# Minibinder substitutions against a bacterial COQ10 START domain protein

The target was a bacterial coenzyme Q-binding protein COQ10 START domain-containing protein.

Target sequence: MVKTAMYSTFAIFCLSSTLCFAAVSDFGSNGLKDLDGQQIQRLVNGEIVFSFTKLTKQEHSGLIEAAVIFNQPPEQTWNLLHRAEDQVKYLKEIKEAKVISRNFLRDTIEFKAKFAFMTFICRVNLTFDKEGLNFCWRLDTKHDGDCLELSGFWRFYPYGQGKTLARYGFAVSLKYIPIFVEDMFKKSMIARSLASVKKYVDSAGKETLSDWVATD

Starting binder: MDFSNPREVRALAEVIDRSVKDPEDLRDAIAEFLANGMTPEQIHRVLKASPRYKDFSLEDVLAILAARR

In silico complex, binder last:
Amino acid sequence: MVKTAMYSTFAIFCLSSTLCFAAVSDFGSNGLKDLDGQQIQRLVNGEIVFSFTKLTKQEHSGLIEAAVIFNQPPEQTWNLLHRAEDQVKYLKEIKEAKVISRNFLRDTIEFKAKFAFMTFICRVNLTFDKEGLNFCWRLDTKHDGDCLELSGFWRFYPYGQGKTLARYGFAVSLKYIPIFVEDMFKKSMIARSLASVKKYVDSAGKETLSDWVATD
Amino acid sequence: MDFSNPREVRALAEVIDRSVKDPEDLRDAIAEFLANGMTPEQIHRVLKASPRYKDFSLEDVLAILAARR
């Protein structure tokens, strides 16, 4: 009886691990789930479309979601984005990105970054599903850093000929910073960051921060 | 943020006081505030509540913004 209960608990735990990884939502077979026709038209026109779930205090400033079409196929988009330390090349908010460890299970990356004018240092653990064209990151809670929350995801879908429909999520909360202060800057910071990601991916990684400094 | 709420103004000013330690960083912070919809008057009000930056005038804020264009 006890052994059977332990095996059942183990199976439930394995499913729970799948659910933690599936925190990257499934956006339907084409990635357009929950987008209306105007939002889809804006995507086709090259806009980054923000799709906000209601922000609440329980979510530590909440999750910001976005959609974007990249002018690169999904495998190339993956190759350009899944190495988090490369963010220093195209995100001005990322000052340093150090690979702490890398193995078959996960990457652990330490960022020194800016949230608006506020510098923070935090570690994340990244996990990858290349076959499913998604990856996510979560705060490394084993390391005492400046974040209460630092999590997000990318999910990629083929779009037309040679393009990617991408879905993105990001949640951040800093220690000792009031939520209303974070909320003042989060949307504009993420919008600037995603615009830079799109330029980087669309250029196949050939354009970086040194090419864009005058624009910001 | 409710700029008529003195508690929220002070809380933001405390974040600035902790996070922005020199004048170059202050100029960048002022630009961030403007980009996020704060008026120069609101920026000045927040700075007045910061012990480090209370002596910045509205004219100083306007001059920084004009120079950065």

Every structure and binding outcome described here was computed rather than measured.

## The two binding helices

Basically, L12F with N36F pushed predicted binding downward from the starting design. On the binder's first helix, F12 kept leucine's contacts with target V181 and M184 and added F117 and F185. On the second, F36 touched more of the target but gave up asparagine's hydrogen bond to S188. More contact did not mean a better fit, and the starting design remained the incumbent.

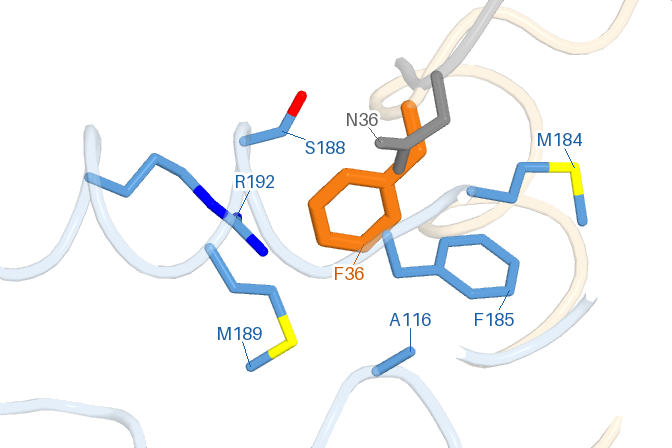
N36F near target F185, S188, M189 and R192, with the old side chain in gray, the new one in orange and target residues in blue. These views use one predicted model apiece and draw its polar contacts as dashes; the text counts only contacts that most of the models share.

F3R with L12A rendered the binder far less potent in the predictions. Binder F3, in a loop, had only grazed target M184, and arginine made no lasting contact. A12 lost leucine's packing against V181 and M184 and merely brushed F180. Stripping that hydrophobic cover was the likelier cause, though neither substitution was tested alone.

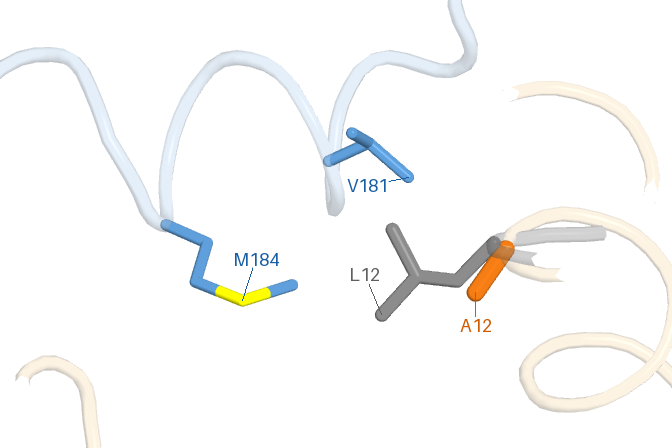
L12A beside target V181 and M184.

L12F with N36K: modelled binding deteriorated versus the incumbent. Binder K36 preserved the contact with target F185 and the hydrogen bond to S188, while F12 again reached F117. However, binder E32 lost its salt bridge to target R192, perhaps because the new lysine competed for the acid. Both L12F variants had fallen short, so the ring was also a suspect.

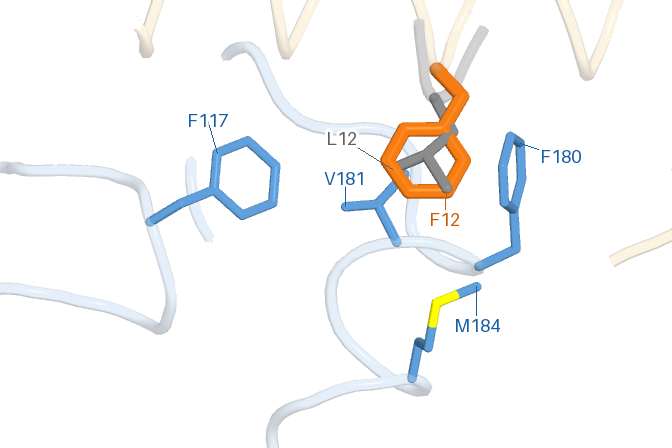
L12F among target F117, F180, V181 and M184.

Binding was evaluated for E8R with E32K, which badly hurt it in the predictions. Binder E8 had rested on target F180, and E32 had touched A116 and paired with R192. No reliable bound arrangement emerged, so the new contacts were unknown. Putting a positive charge opposite R192 was a plausible problem.

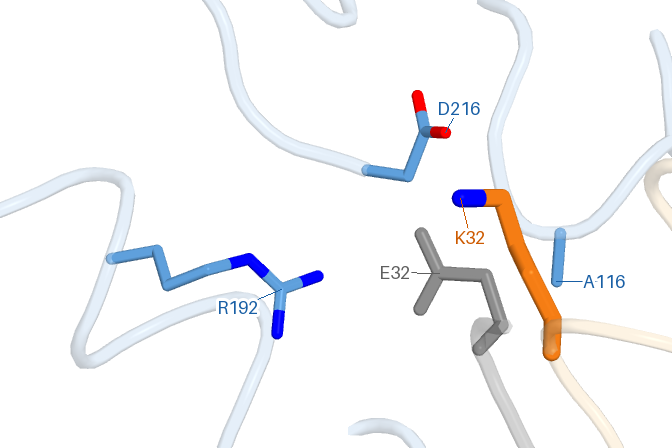
E32K near target A116, R192 and D216.

## The first helix and its adjoining loop

Basically, L12P with V15I drove predicted binding sharply downward. Binder V15 had nestled among target F117, M118, I177, P178 and V181, close to L12's patch. This variant could not be placed with confidence either. Proline lacks the backbone NH that a helix needs, so it probably distorted this segment and obscured any effect of isoleucine.

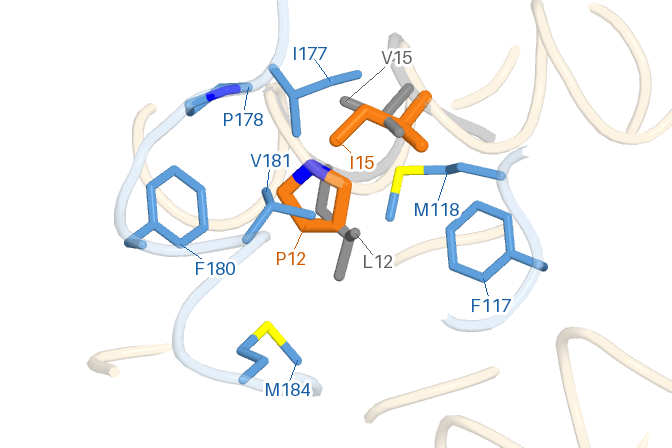
V15I and L12P laid onto the earlier design's pose, near target F117, M118, I177, V181 and M184.

L12K with V20N left the binder far less potent in the modelling, with no dependable binding position. Binder L12 had covered target V181 and M184, and V20, in the loop after the helix, had touched F117. Charged and polar groups are costly to bury against such greasy side chains, which may explain the loss.

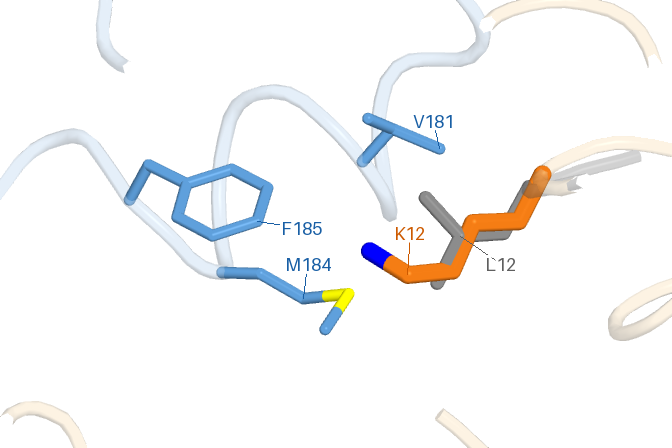
L12K laid onto the earlier design's pose, beside target V181, M184 and F185.

E8Q with S19F: predicted binding improved, making this variant the incumbent. Binder Q8 lay against target F180 as glutamate had. F19 kept serine's contacts with F117 and M118 and extended to I177, plausibly a better match for that nonpolar patch, although the charge removed at position 8 may also have mattered. Meanwhile, binder I16 left F117, and binder R18 traded its hydrogen bond with the backbone of target Y176 for packing against that residue.

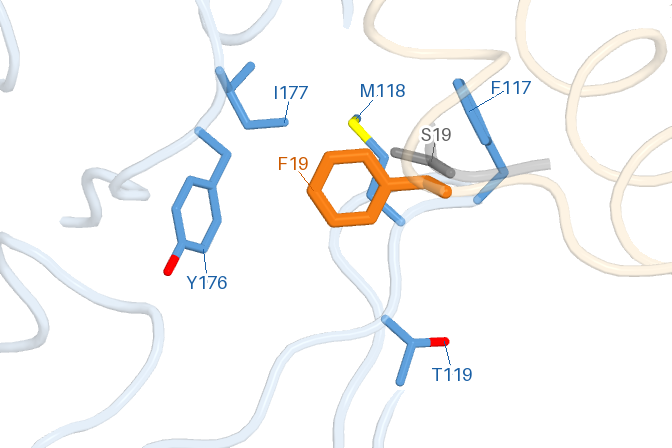
S19F beside target F117, M118, Y176 and I177.

## Around target F117 and R192

Binding was evaluated for A29G with E32T, which hurt it severely in the calculations. On the binder's second helix, G29 kept only a trace of alanine's contact with target F117. T32 still touched A116 but lost F185 and the salt bridge to R192. Both new residues are also poorer helix formers, so the damage may have been partly structural.

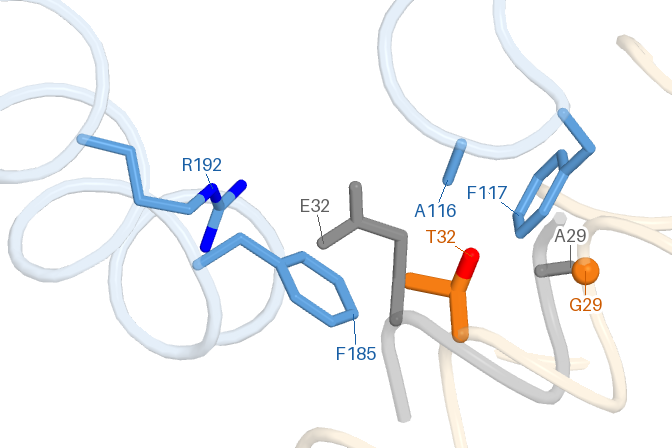
E32T and A29G facing target A116, F117, F185 and R192.

Basically, A11I with E32M pushed computed binding downward. Binder I11 added target P178 to its contact with F180. M32 lay against F117, M184 and F185 but could not pair with R192, and the incumbent's salt bridge from binder D28 to target K114 disappeared as D25 took over. The extra nonpolar contact apparently did not cover the losses.

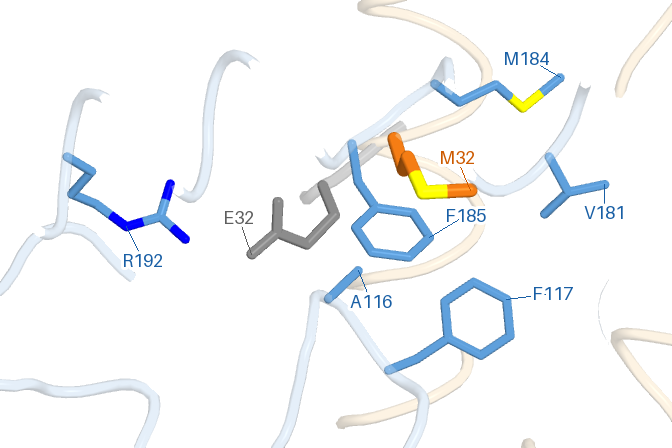
E32M among target A116, F117, M184, F185 and R192.

## The flanks of the hydrophobic patch

Q8M with F19M rendered the binder much less potent than the incumbent, according to the predictions. Binder M8 still met target F180. M19 retained M118 and I177 but lost F117, and binder V15 slipped off M118. This suggested that a flexible chain was a poor stand-in for the ring, though position 8 again changed alongside it.

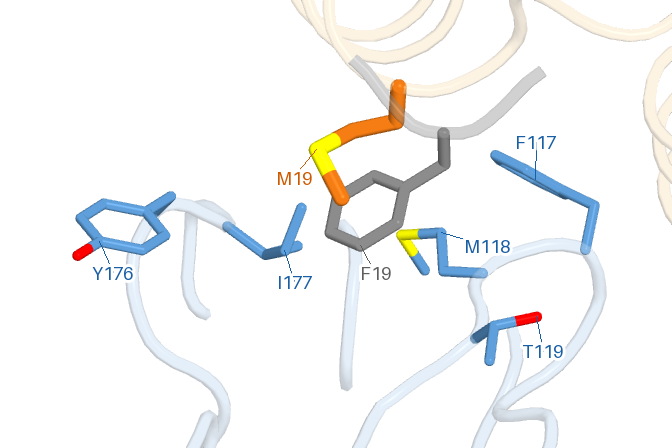
F19M beside target F117, M118 and I177.

Q8V with D28N: predicted binding deteriorated greatly. Binder V8 maintained the contact with target F180, but valine is less comfortable in a helix than glutamine. Neutral N28 lost the salt bridge to K114 and only skimmed F117. Binder D25 picked up K114, while L12 came away from M184. Either substitution could have been responsible.

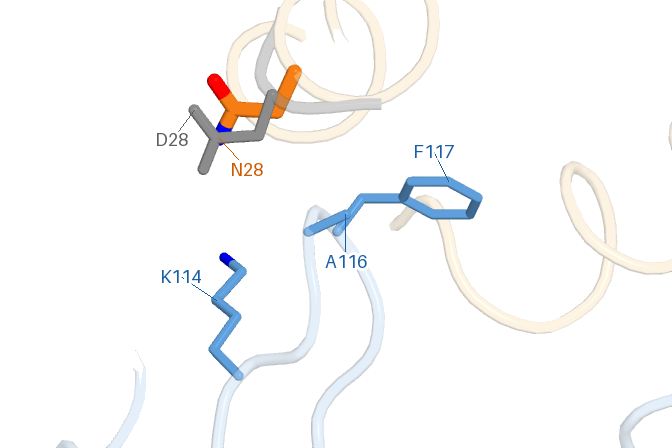
D28N near target K114, A116 and F117.

Binding was evaluated for M38L with D60Q, which neither helped nor hurt appreciably in the predictions. In a binder loop, L38 gave up methionine's contact with target M184, suggesting that this contact was dispensable. Position 60, on the fourth helix, stayed clear of the target with either side chain. The incumbent was kept.

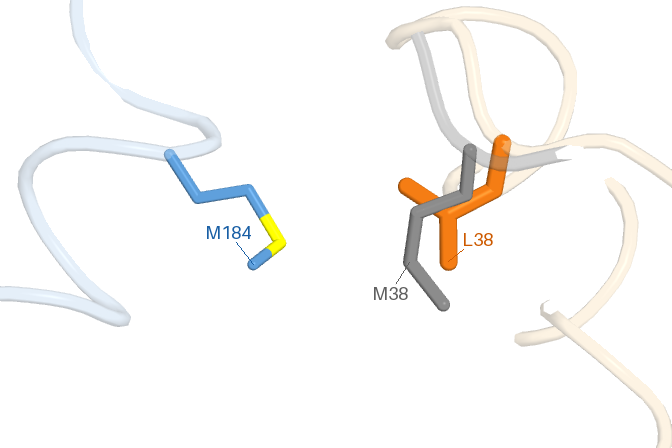
M38L near target M184.

## The second helix facing target F185 and R192

Basically, A35R with N36V pushed predicted binding upward, and both substitutions entered the incumbent. Binder A35 had made no sustained contact. R35 reached target D216, forming a salt bridge and a backbone hydrogen bond, and lay against R192 despite their like charges. V36 kept F185 without the hydrogen bond to S188, so that bond was evidently not essential. Binder E32 also gained F117, while M38 left M184. The new D216 pairing was an appealing explanation, but valine's share could not be separated.

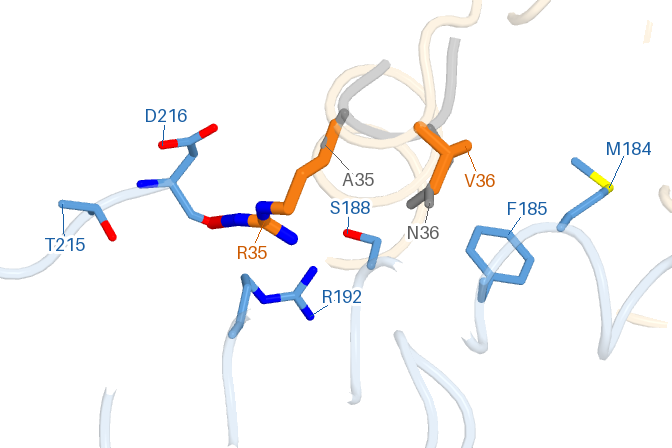
N36V and A35R near target F185, S188, R192 and D216.

A31L with E32V made the binder far less potent in the modelling. Binder position 31 did not engage the target before or after. V32 retained target A116 and F185 but lost F117 and the R192 salt bridge. Binder L12 also shifted from V181 and M184 to F180, hinting that the disturbance spread to the first helix.

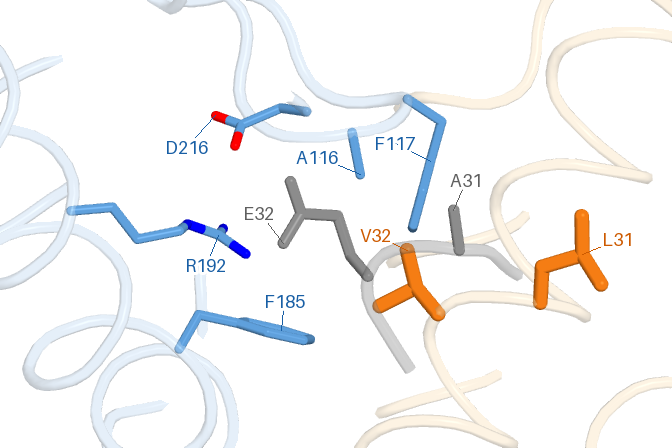
E32V and A31L near target A116, F117, F185 and R192.

A29F with E32I: computed binding deteriorated steeply. Binder F29 touched target F117, as alanine already had, and found no new partner. I32 sat on A116 and F185 without pairing to R192. On the first helix, L12 lost M184, and V15 lost M118 and V181. The missing charge, crowding by the ring or both may have unsettled the interface.

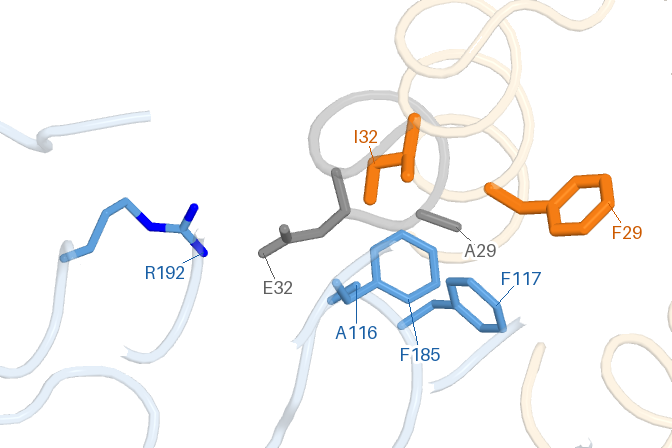
E32I and A29F facing target A116, F117, F185 and R192.

Binding was evaluated for E32V with R68Q, which hurt it heavily in the predictions. Binder V32 kept only target F185, and L12 again left V181 and M184. Q68, on the fourth helix, lost just a glancing contact with D216. With E32V now present in two large losses, each with a peripheral second substitution, removing the glutamate was the most likely cause.

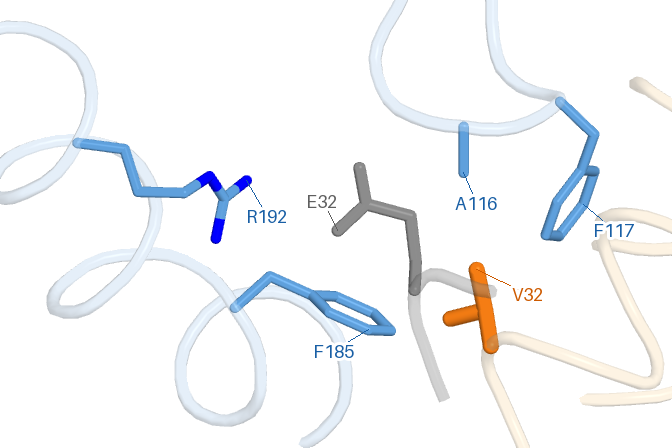
E32V near target A116, F117, F185 and R192.

## What the target wants from a binder

The best design carried E8Q, S19F, A35R and N36V. It had a confidently modelled interface and was predicted to bind far better than the starting design.

Final binder: MDFSNPRQVRALAEVIDRFVKDPEDLRDAIAEFLRVGMTPEQIHRVLKASPRYKDFSLEDVLAILAARR

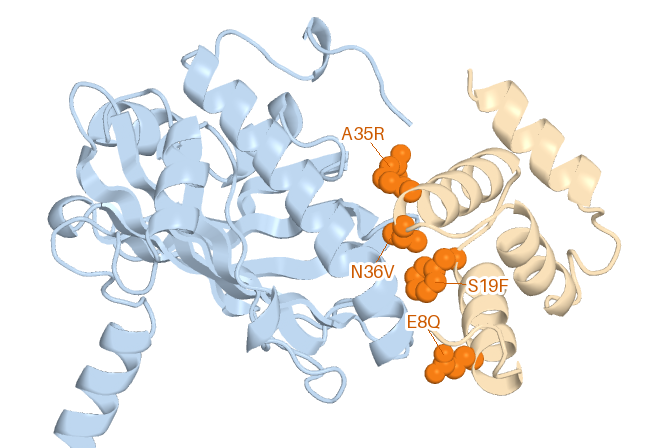
The whole final complex, with the target in pale blue, the binder in pale orange and side chains that differ from the start as orange spheres.

The predictions favored well-fitted nonpolar side chains over target F117, M118, I177, F180, V181, M184 and F185. On the binder's first helix, that meant leucine at 12, valine at 15 and phenylalanine at 19, with Q8 and A11 against F180. V20, A29, F33 and V36 completed the hydrophobic face.

Around that patch, they favored complementary charges: binder D28 for target K114, E32 for R192 and R35 for D216. The evidence was strongest for E32, since every variant that replaced it lost predicted binding, whether the replacement was positive, polar or hydrophobic.

The predictions argued against shrinking, enlarging or charging position 12, and against proline or glycine within the binding helices, while positions 38 and 60 looked tolerant. Added bulk was no guarantee of a gain. Because substitutions always came in pairs, these preferences remained inferences about the individual positions.